User: The target is a putative metal transporter ATPase from Actinomycetes, possibly a single domain: MSCCSTNGTCSTTETATVDPAAVTTVFTVAGMTCGHCEQAVGKAVGALEGVRAVRVDVRNGLVSVDSAAGLDDSAVRAAVDEAGYELTGRA

The starting nanobody, numbered sequentially like the target, is: QVQLVESGGALVQPGGSLRLSCAASGFIDSIVAMRWYRQAPGKEREWVAGINYAGGRLSYEDSVKGRFTISRDDARNTVYLQMNSLKPEDTAVYYCAAAAYDEERGIYGAHYWGQGTQVTVSS

Predicted complex (target, then binder):
Amino acid sequence: MSCCSTNGTCSTTETATVDPAAVTTVFTVAGMTCGHCEQAVGKAVGALEGVRAVRVDVRNGLVSVDSAAGLDDSAVRAAVDEAGYELTGRA
Amino acid sequence: QVQLVESGGALVQPGGSLRLSCAASGFIDSIVAMRWYRQAPGKEREWVAGINYAGGRLSYEDSVKGRFTISRDDARNTVYLQMNSLKPEDTAVYYCAAAAYDEERGIYGAHYWGQGTQVTVSS
Repeated sequence: MSCCSTNGTCSTTETATVDPAAVTTVFTVAGMTCGHCEQAVGKAVGALEGVRAVRVDVRNGLVSVDSAAGLDDSAVRAAVDEAGYELTGRA
Repeated sequence: QVQLVESGGALVQPGGSLRLSCAASGFIDSIVAMRWYRQAPGKEREWVAGINYAGGRLSYEDSVKGRFTISRDDARNTVYLQMNSLKPEDTAVYYCAAAAYDEERGIYGAHYWGQGTQVTVSS
């Protein structure tokens, strides 16, 4: 039914594992005004390989990304652009 | 919650082919990407291939390009890894992973893992 690995990761149905990220980066994103914007940006950035968590603050135009070291800002920019918004910099 | 079950791991000879399956269940609408990882004995888990659901983009680690193909069967909620021209270096436990929205924590890109399936390539 269930078991846990020696690395603290279980192979059964569980709450998502959030590894300690090597880096947390906060980006500023223009054009986000609603919850639909949150989902679009969050899904696009969350699908990037190396990303471990994305939190979107629509009110302040902030996107917090927990990731492996060396995540390329251009990959994040491309994902945000594809979702229809503009990455304006780092906070 | 998302549950993943891998299958298809086996012992094969060098140059052989094998297809792995990863069946997803639960809150599958929350999935934004599916990926294959592998872990050889004594090595760290490494990413092998992925499919991003938005736009259907496929990506591969350099050492498997041209040999492995990731694909998706939406009707069965299943992702496949077709492995051709297998080498002894491909021996590993292969893990399926989903990146999904974790509604309890309000985060995107949370990872869900399967149990792993053993692939062994030897004479």

Reply: Every structure and effect on binding described here is computed, not measured.

User: Binder A110, in CDR3, only grazes target R52. Good or bad for binding: A110V?

Reply: Bad: predicted binding falls sharply, so the start remains the running best. The variant has no reliable pose, so its contacts are unknown; there may be no room for a branched side chain.

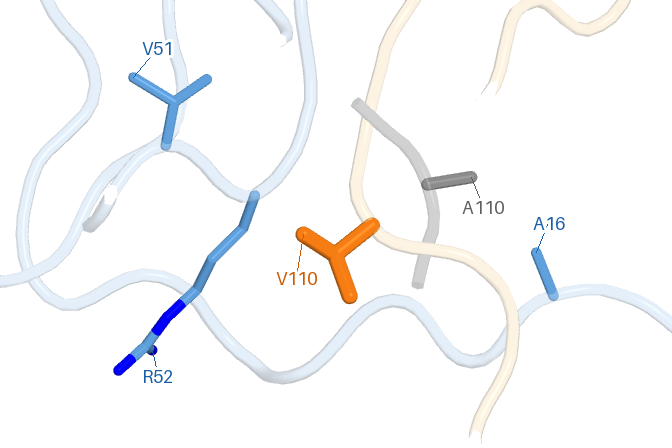
A110V is laid onto the earlier pose near target A16, V51 and R52, with the old side chain gray, the new one orange and target residues blue. Here and below, any dashes link polar atoms that lie close in one sampled model; the text counts only contacts that most of the models share.

User: Binder A54, in CDR2, has no stable target contact. Could A54V weaken the interaction?

Reply: Unlikely; it is predicted to strengthen it, and becomes the running best. The pose shifts, and valine rests against target K43, A44 and A47. Its extra methyl groups probably reach a helix surface that alanine cannot.

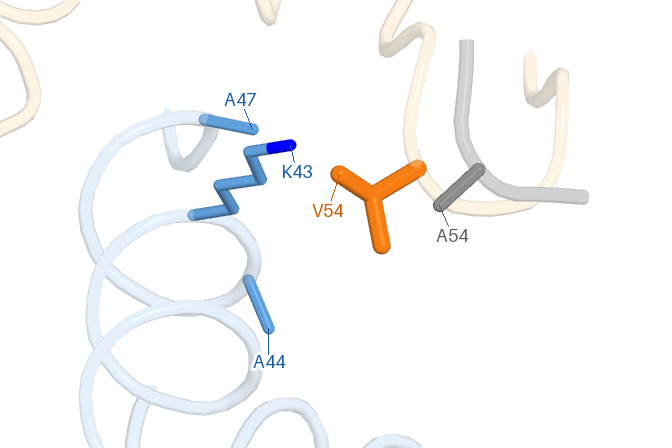
A54V is shown with target K43, A44 and A47.

User: Binder Y108, in CDR3, lies against target E38, Q39, G42, K43 and V54, hydrogen-bonding to E38 and pairing backbones with that valine. For Y108V, which way does binding move?

Reply: Downward: modelled binding deteriorates greatly. No dependable pose emerges, but valine is probably too short to replace the ring along the target helix.

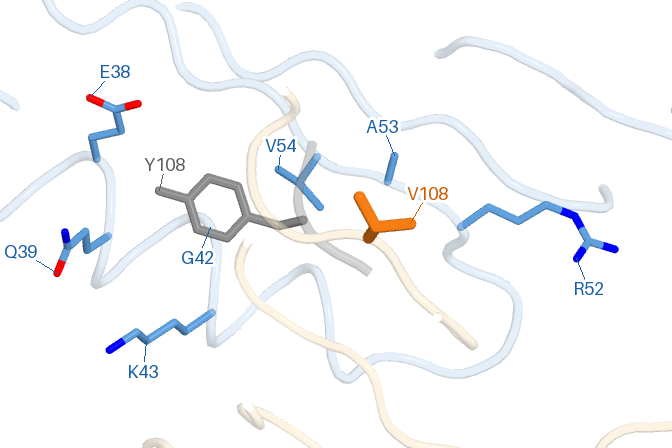
Y108V is shown with target E38, Q39, G42, K43 and R52 through V54.

User: Binder Y112, in CDR3, makes no lasting target contact in the running best. Is Y112D good or bad?

Reply: Bad, with a large predicted loss. Aspartate makes no lasting contact either, but the pose moves and binder R35 no longer rests against target E49. Direct contacts do not explain a loss this large.

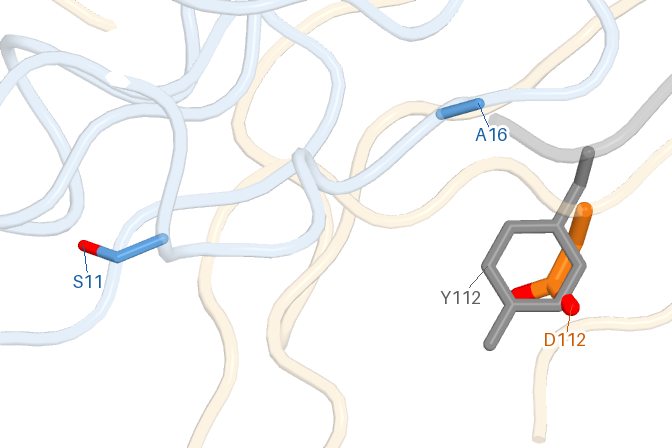
Y112D is shown with target S11 and A16.

User: Could Y108F, removing the binder hydroxyl that bonds to target E38, weaken the interaction?

Reply: Yes, it is predicted to weaken it. Phenylalanine keeps the ring contacts and backbone pairing and adds target V56, but the E38 hydrogen bond disappears and binder I107 leaves target R55. Those losses plausibly outweigh the gain.

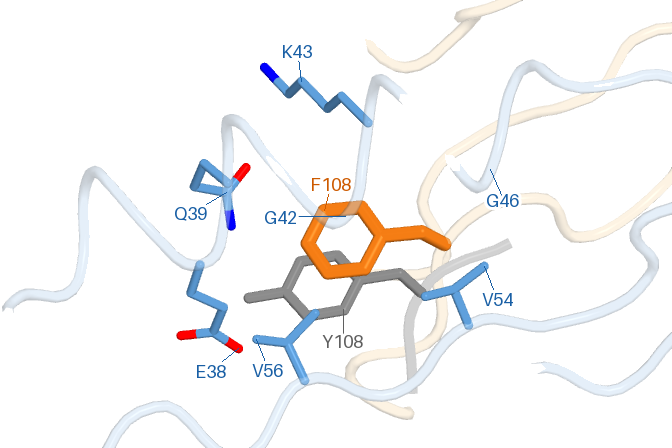
Y108F is shown with target E38, Q39, G42, K43, V54 and V56.

User: Binder V32, in CDR1, touches target K43 and A47. In which direction does V32L move binding, if any?

Reply: Upward: predicted binding improves, and V32L joins A54V in the running best. Leucine also reaches target G46, probably covering the helix more fully. The pose adjusts, and binder Y108 loses its hydrogen bond to target E38.

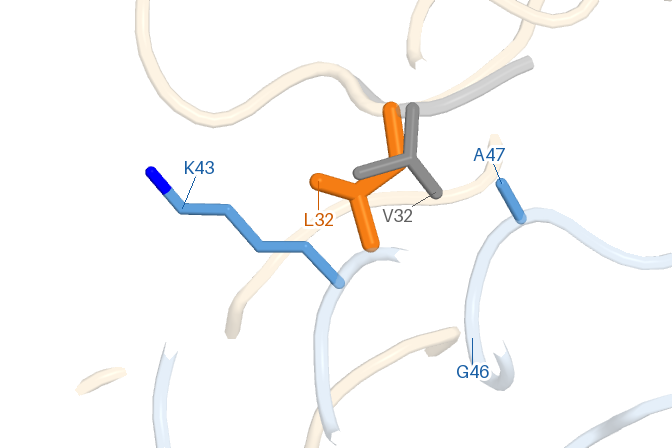
V32L is shown with target K43, G46 and A47.

User: Binder Y108 now touches target E38, Q39, G42 and K43 and pairs backbones with target V54. Good or bad in this setting: Y108F?

Reply: Neither: computed binding is about the same, and tyrosine stays. Phenylalanine preserves those contacts and also leans on target V54. With the E38 hydrogen bond already gone, the hydroxyl apparently adds little, so a substitution's cost can depend on earlier steps.

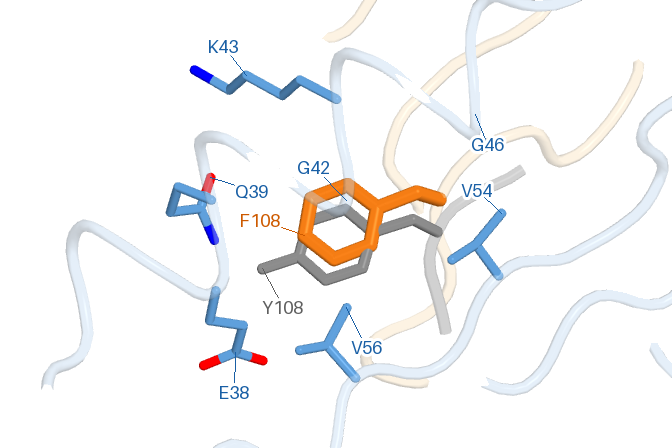
Y108F is shown in the L32 binder with target E38, Q39, G42, K43, V54 and V56.

User: Binder R35, in CDR1, hydrogen-bonds to the backbone of target A47 and L48 and lies against E49. Could R35Y weaken the interaction?

Reply: Yes, weaker binding is expected. Tyrosine keeps these contacts and adds a bond to the E49 backbone, but the pose shifts and binder H111 loses contact with target R52. The rigid ring may fit only by displacing the binder.

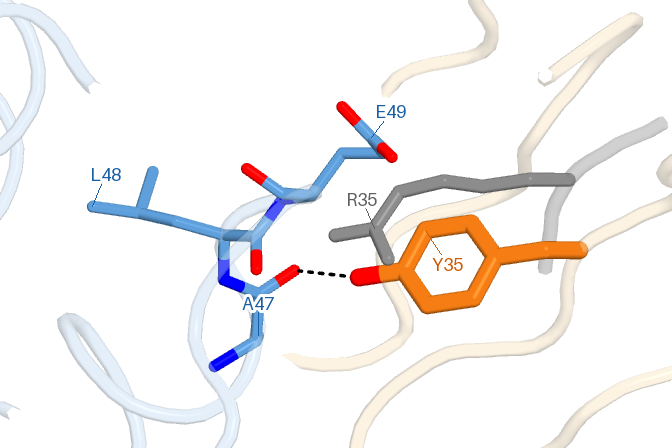
R35Y is shown with target A47, L48 and E49.

User: Binder I107, in CDR3, sits against A53 and R55 on a target strand. Which way does binding go with I107L?

Reply: Downward: predicted binding deteriorates. Leucine retains R55 but loses A53. The two side chains are the same size, so isoleucine's branch near the backbone probably fits this strand better.

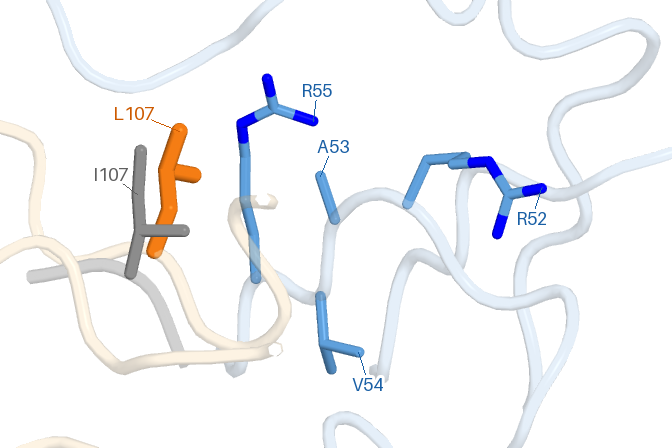
I107L is shown with target R52, A53, V54 and R55.

User: Good or bad: Y108S, removing the binder ring that covers target E38, Q39, G42 and K43?

Reply: Bad: modelled binding drops steeply. As with valine, the binder cannot be placed reliably. Serine offers a hydroxyl but little surface, suggesting that the ring is what matters most.

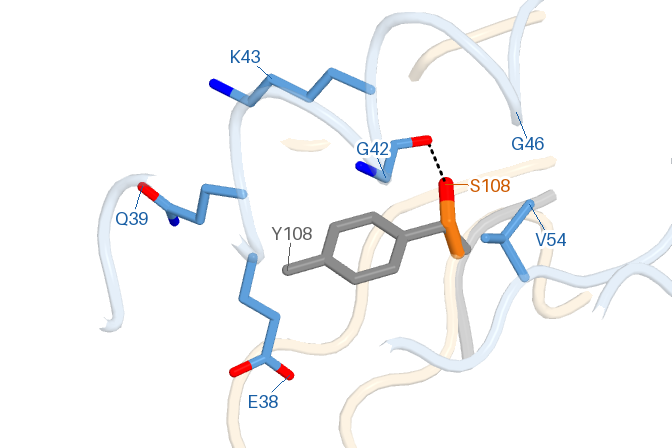
Y108S is shown with target E38, Q39, G42, K43, G46 and V54.

User: Binder V54 contacts target K43, A44 and A47. Could V54I weaken the interaction?

Reply: Unlikely; predicted binding stays similar, and valine is kept. Isoleucine meets the same residues, while binder H111 loses target R52. Valine seemingly covers this patch well enough already.

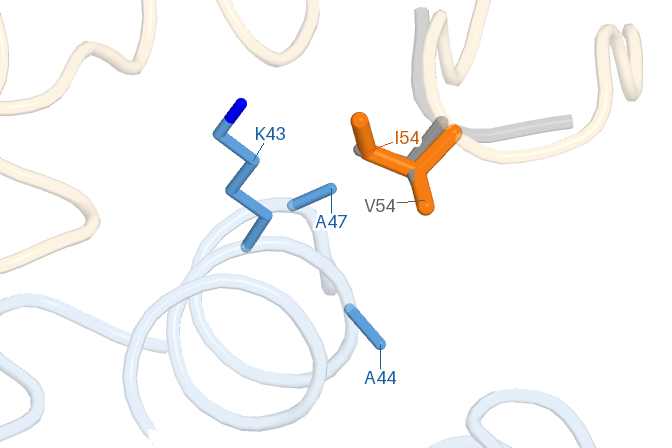
V54I is shown with target K43, A44 and A47.

User: Binder G109, in CDR3, lightly brushes target G46, V51, R52 and A53. What direction does binding take with G109A?

Reply: Downward, by a large predicted margin. Alanine presses against those residues, binder Y101 gains target K43, and binder H111 hydrogen-bonds to the backbone of target V51. These added contacts do not explain the loss; the methyl may crowd the site or strain a loop shape that needs glycine.

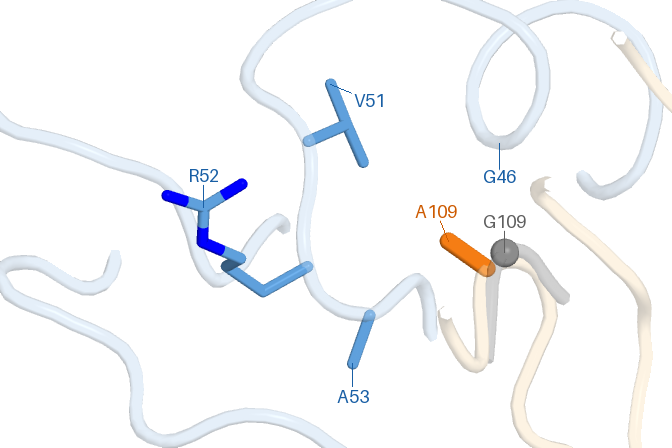
G109A is shown with target G46, V51, R52 and A53.

User: Binder G55, in CDR2, has no consistent target partner. Good or bad: G55N?

Reply: Good: computed binding improves, and G55N enters the running best. Asparagine hydrogen-bonds to target E82, which also forms a salt bridge with binder R57. The amide probably helps by giving that carboxylate another donor.

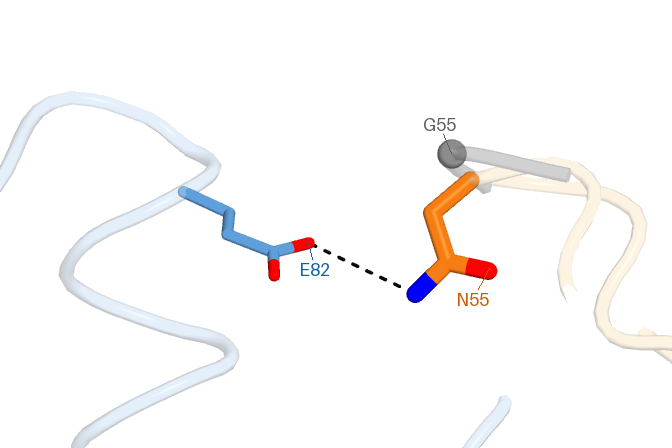
G55N is shown with target E82.

User: Could G109K weaken the interaction, given that this binder glycine skims target G46, V51, R52 and A53?

Reply: Yes, the predicted weakening is severe. The pose shifts and lysine merely grazes R52. Binder Y101 gains target K43, but binder I107 loses target A53, and binder Y108 loses its backbone pairing with target V54. The long side chain likely pushes CDR3 off the strand.

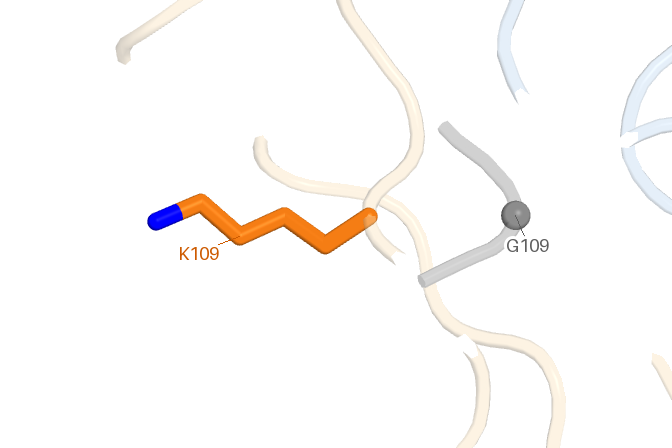
G109K is shown with the old binder laid onto the new pose and no target residue close enough to draw.

User: Binder V54 rests on target K43, A44 and A47. For V54R, which way does binding change?

Reply: Downward: modelled binding deteriorates. Arginine misses A44 and the pose moves. Binder Y101 gains target K43 and binder Y108 regains its bond to target E38, but binder Y37 loses its hydrogen bond to target E49, and binder R57 its salt bridge to target E82. A long, positive side chain probably suits this small patch beside a lysine poorly.

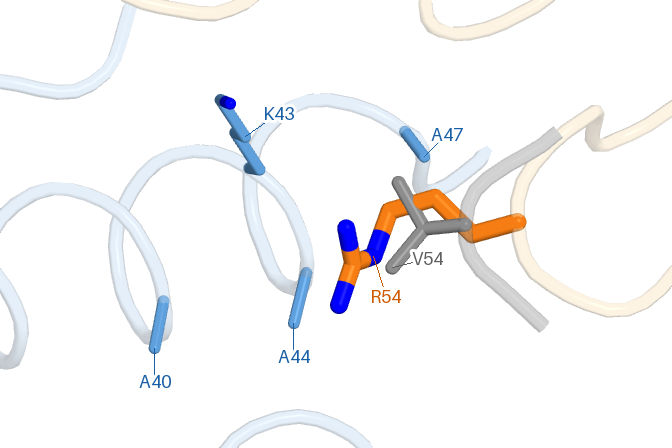
V54R is shown with target A40, K43, A44 and A47.

User: Binder R35 still bonds to the backbone of target A47 and L48 and touches E49. Good or bad: R35N?

Reply: Neither: predicted binding is about level, so arginine stays. In a shifted pose, asparagine only brushes E49. Arginine's hydrogen bonds thus seem dispensable, and tyrosine's penalty more likely reflects its bulky ring.

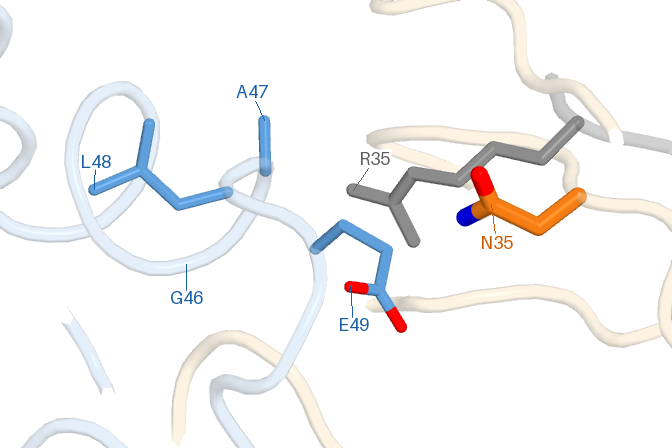
R35N is shown with target G46, A47, L48 and E49.

User: Which design is best overall?

Reply: The one carrying V32L, A54V and G55N, predicted to bind far better than the start and modelled with a confident interface: QVQLVESGGALVQPGGSLRLSCAASGFIDSILAMRWYRQAPGKEREWVAGINYVNGRLSYEDSVKGRFTISRDDARNTVYLQMNSLKPEDTAVYYCAAAAYDEERGIYGAHYWGQGTQVTVSS

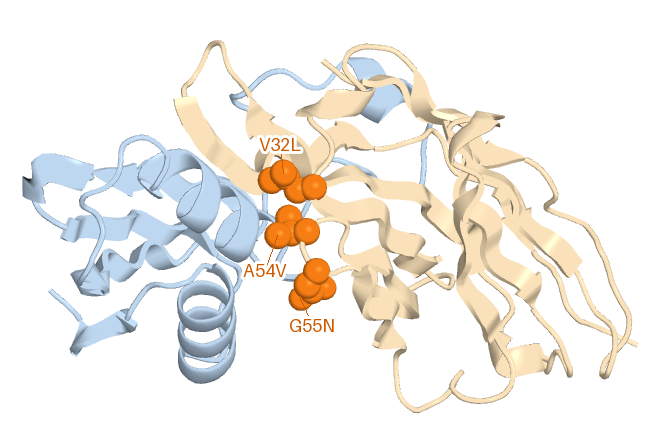
The whole final complex is shown with the target pale blue, the binder pale orange and side chains that differ from the start as orange spheres.

User: What does this target want from a binder?

Reply: The predictions favor nonpolar coverage of the target helix from E38 to A47: an aromatic ring at binder position 108, leucine at 32, and valine or isoleucine at 54. Along the neighboring target strand, they favor binder I107, backbone pairing through Y108, glycine at 109 and alanine over valine at 110.

They also favor polar partners for the target's acidic residues: binder N55 and R57 for E82, and binder Y37 for E49, although no step tests R57 or Y37 directly. Binder position 35 accepts arginine or asparagine.

On the binder, they disfavor removing the ring at 108, enlarging 109 or 110, and placing aspartate at 112, arginine at 54, leucine at 107 or tyrosine at 35. Added contacts appear to help only where the side chain fits.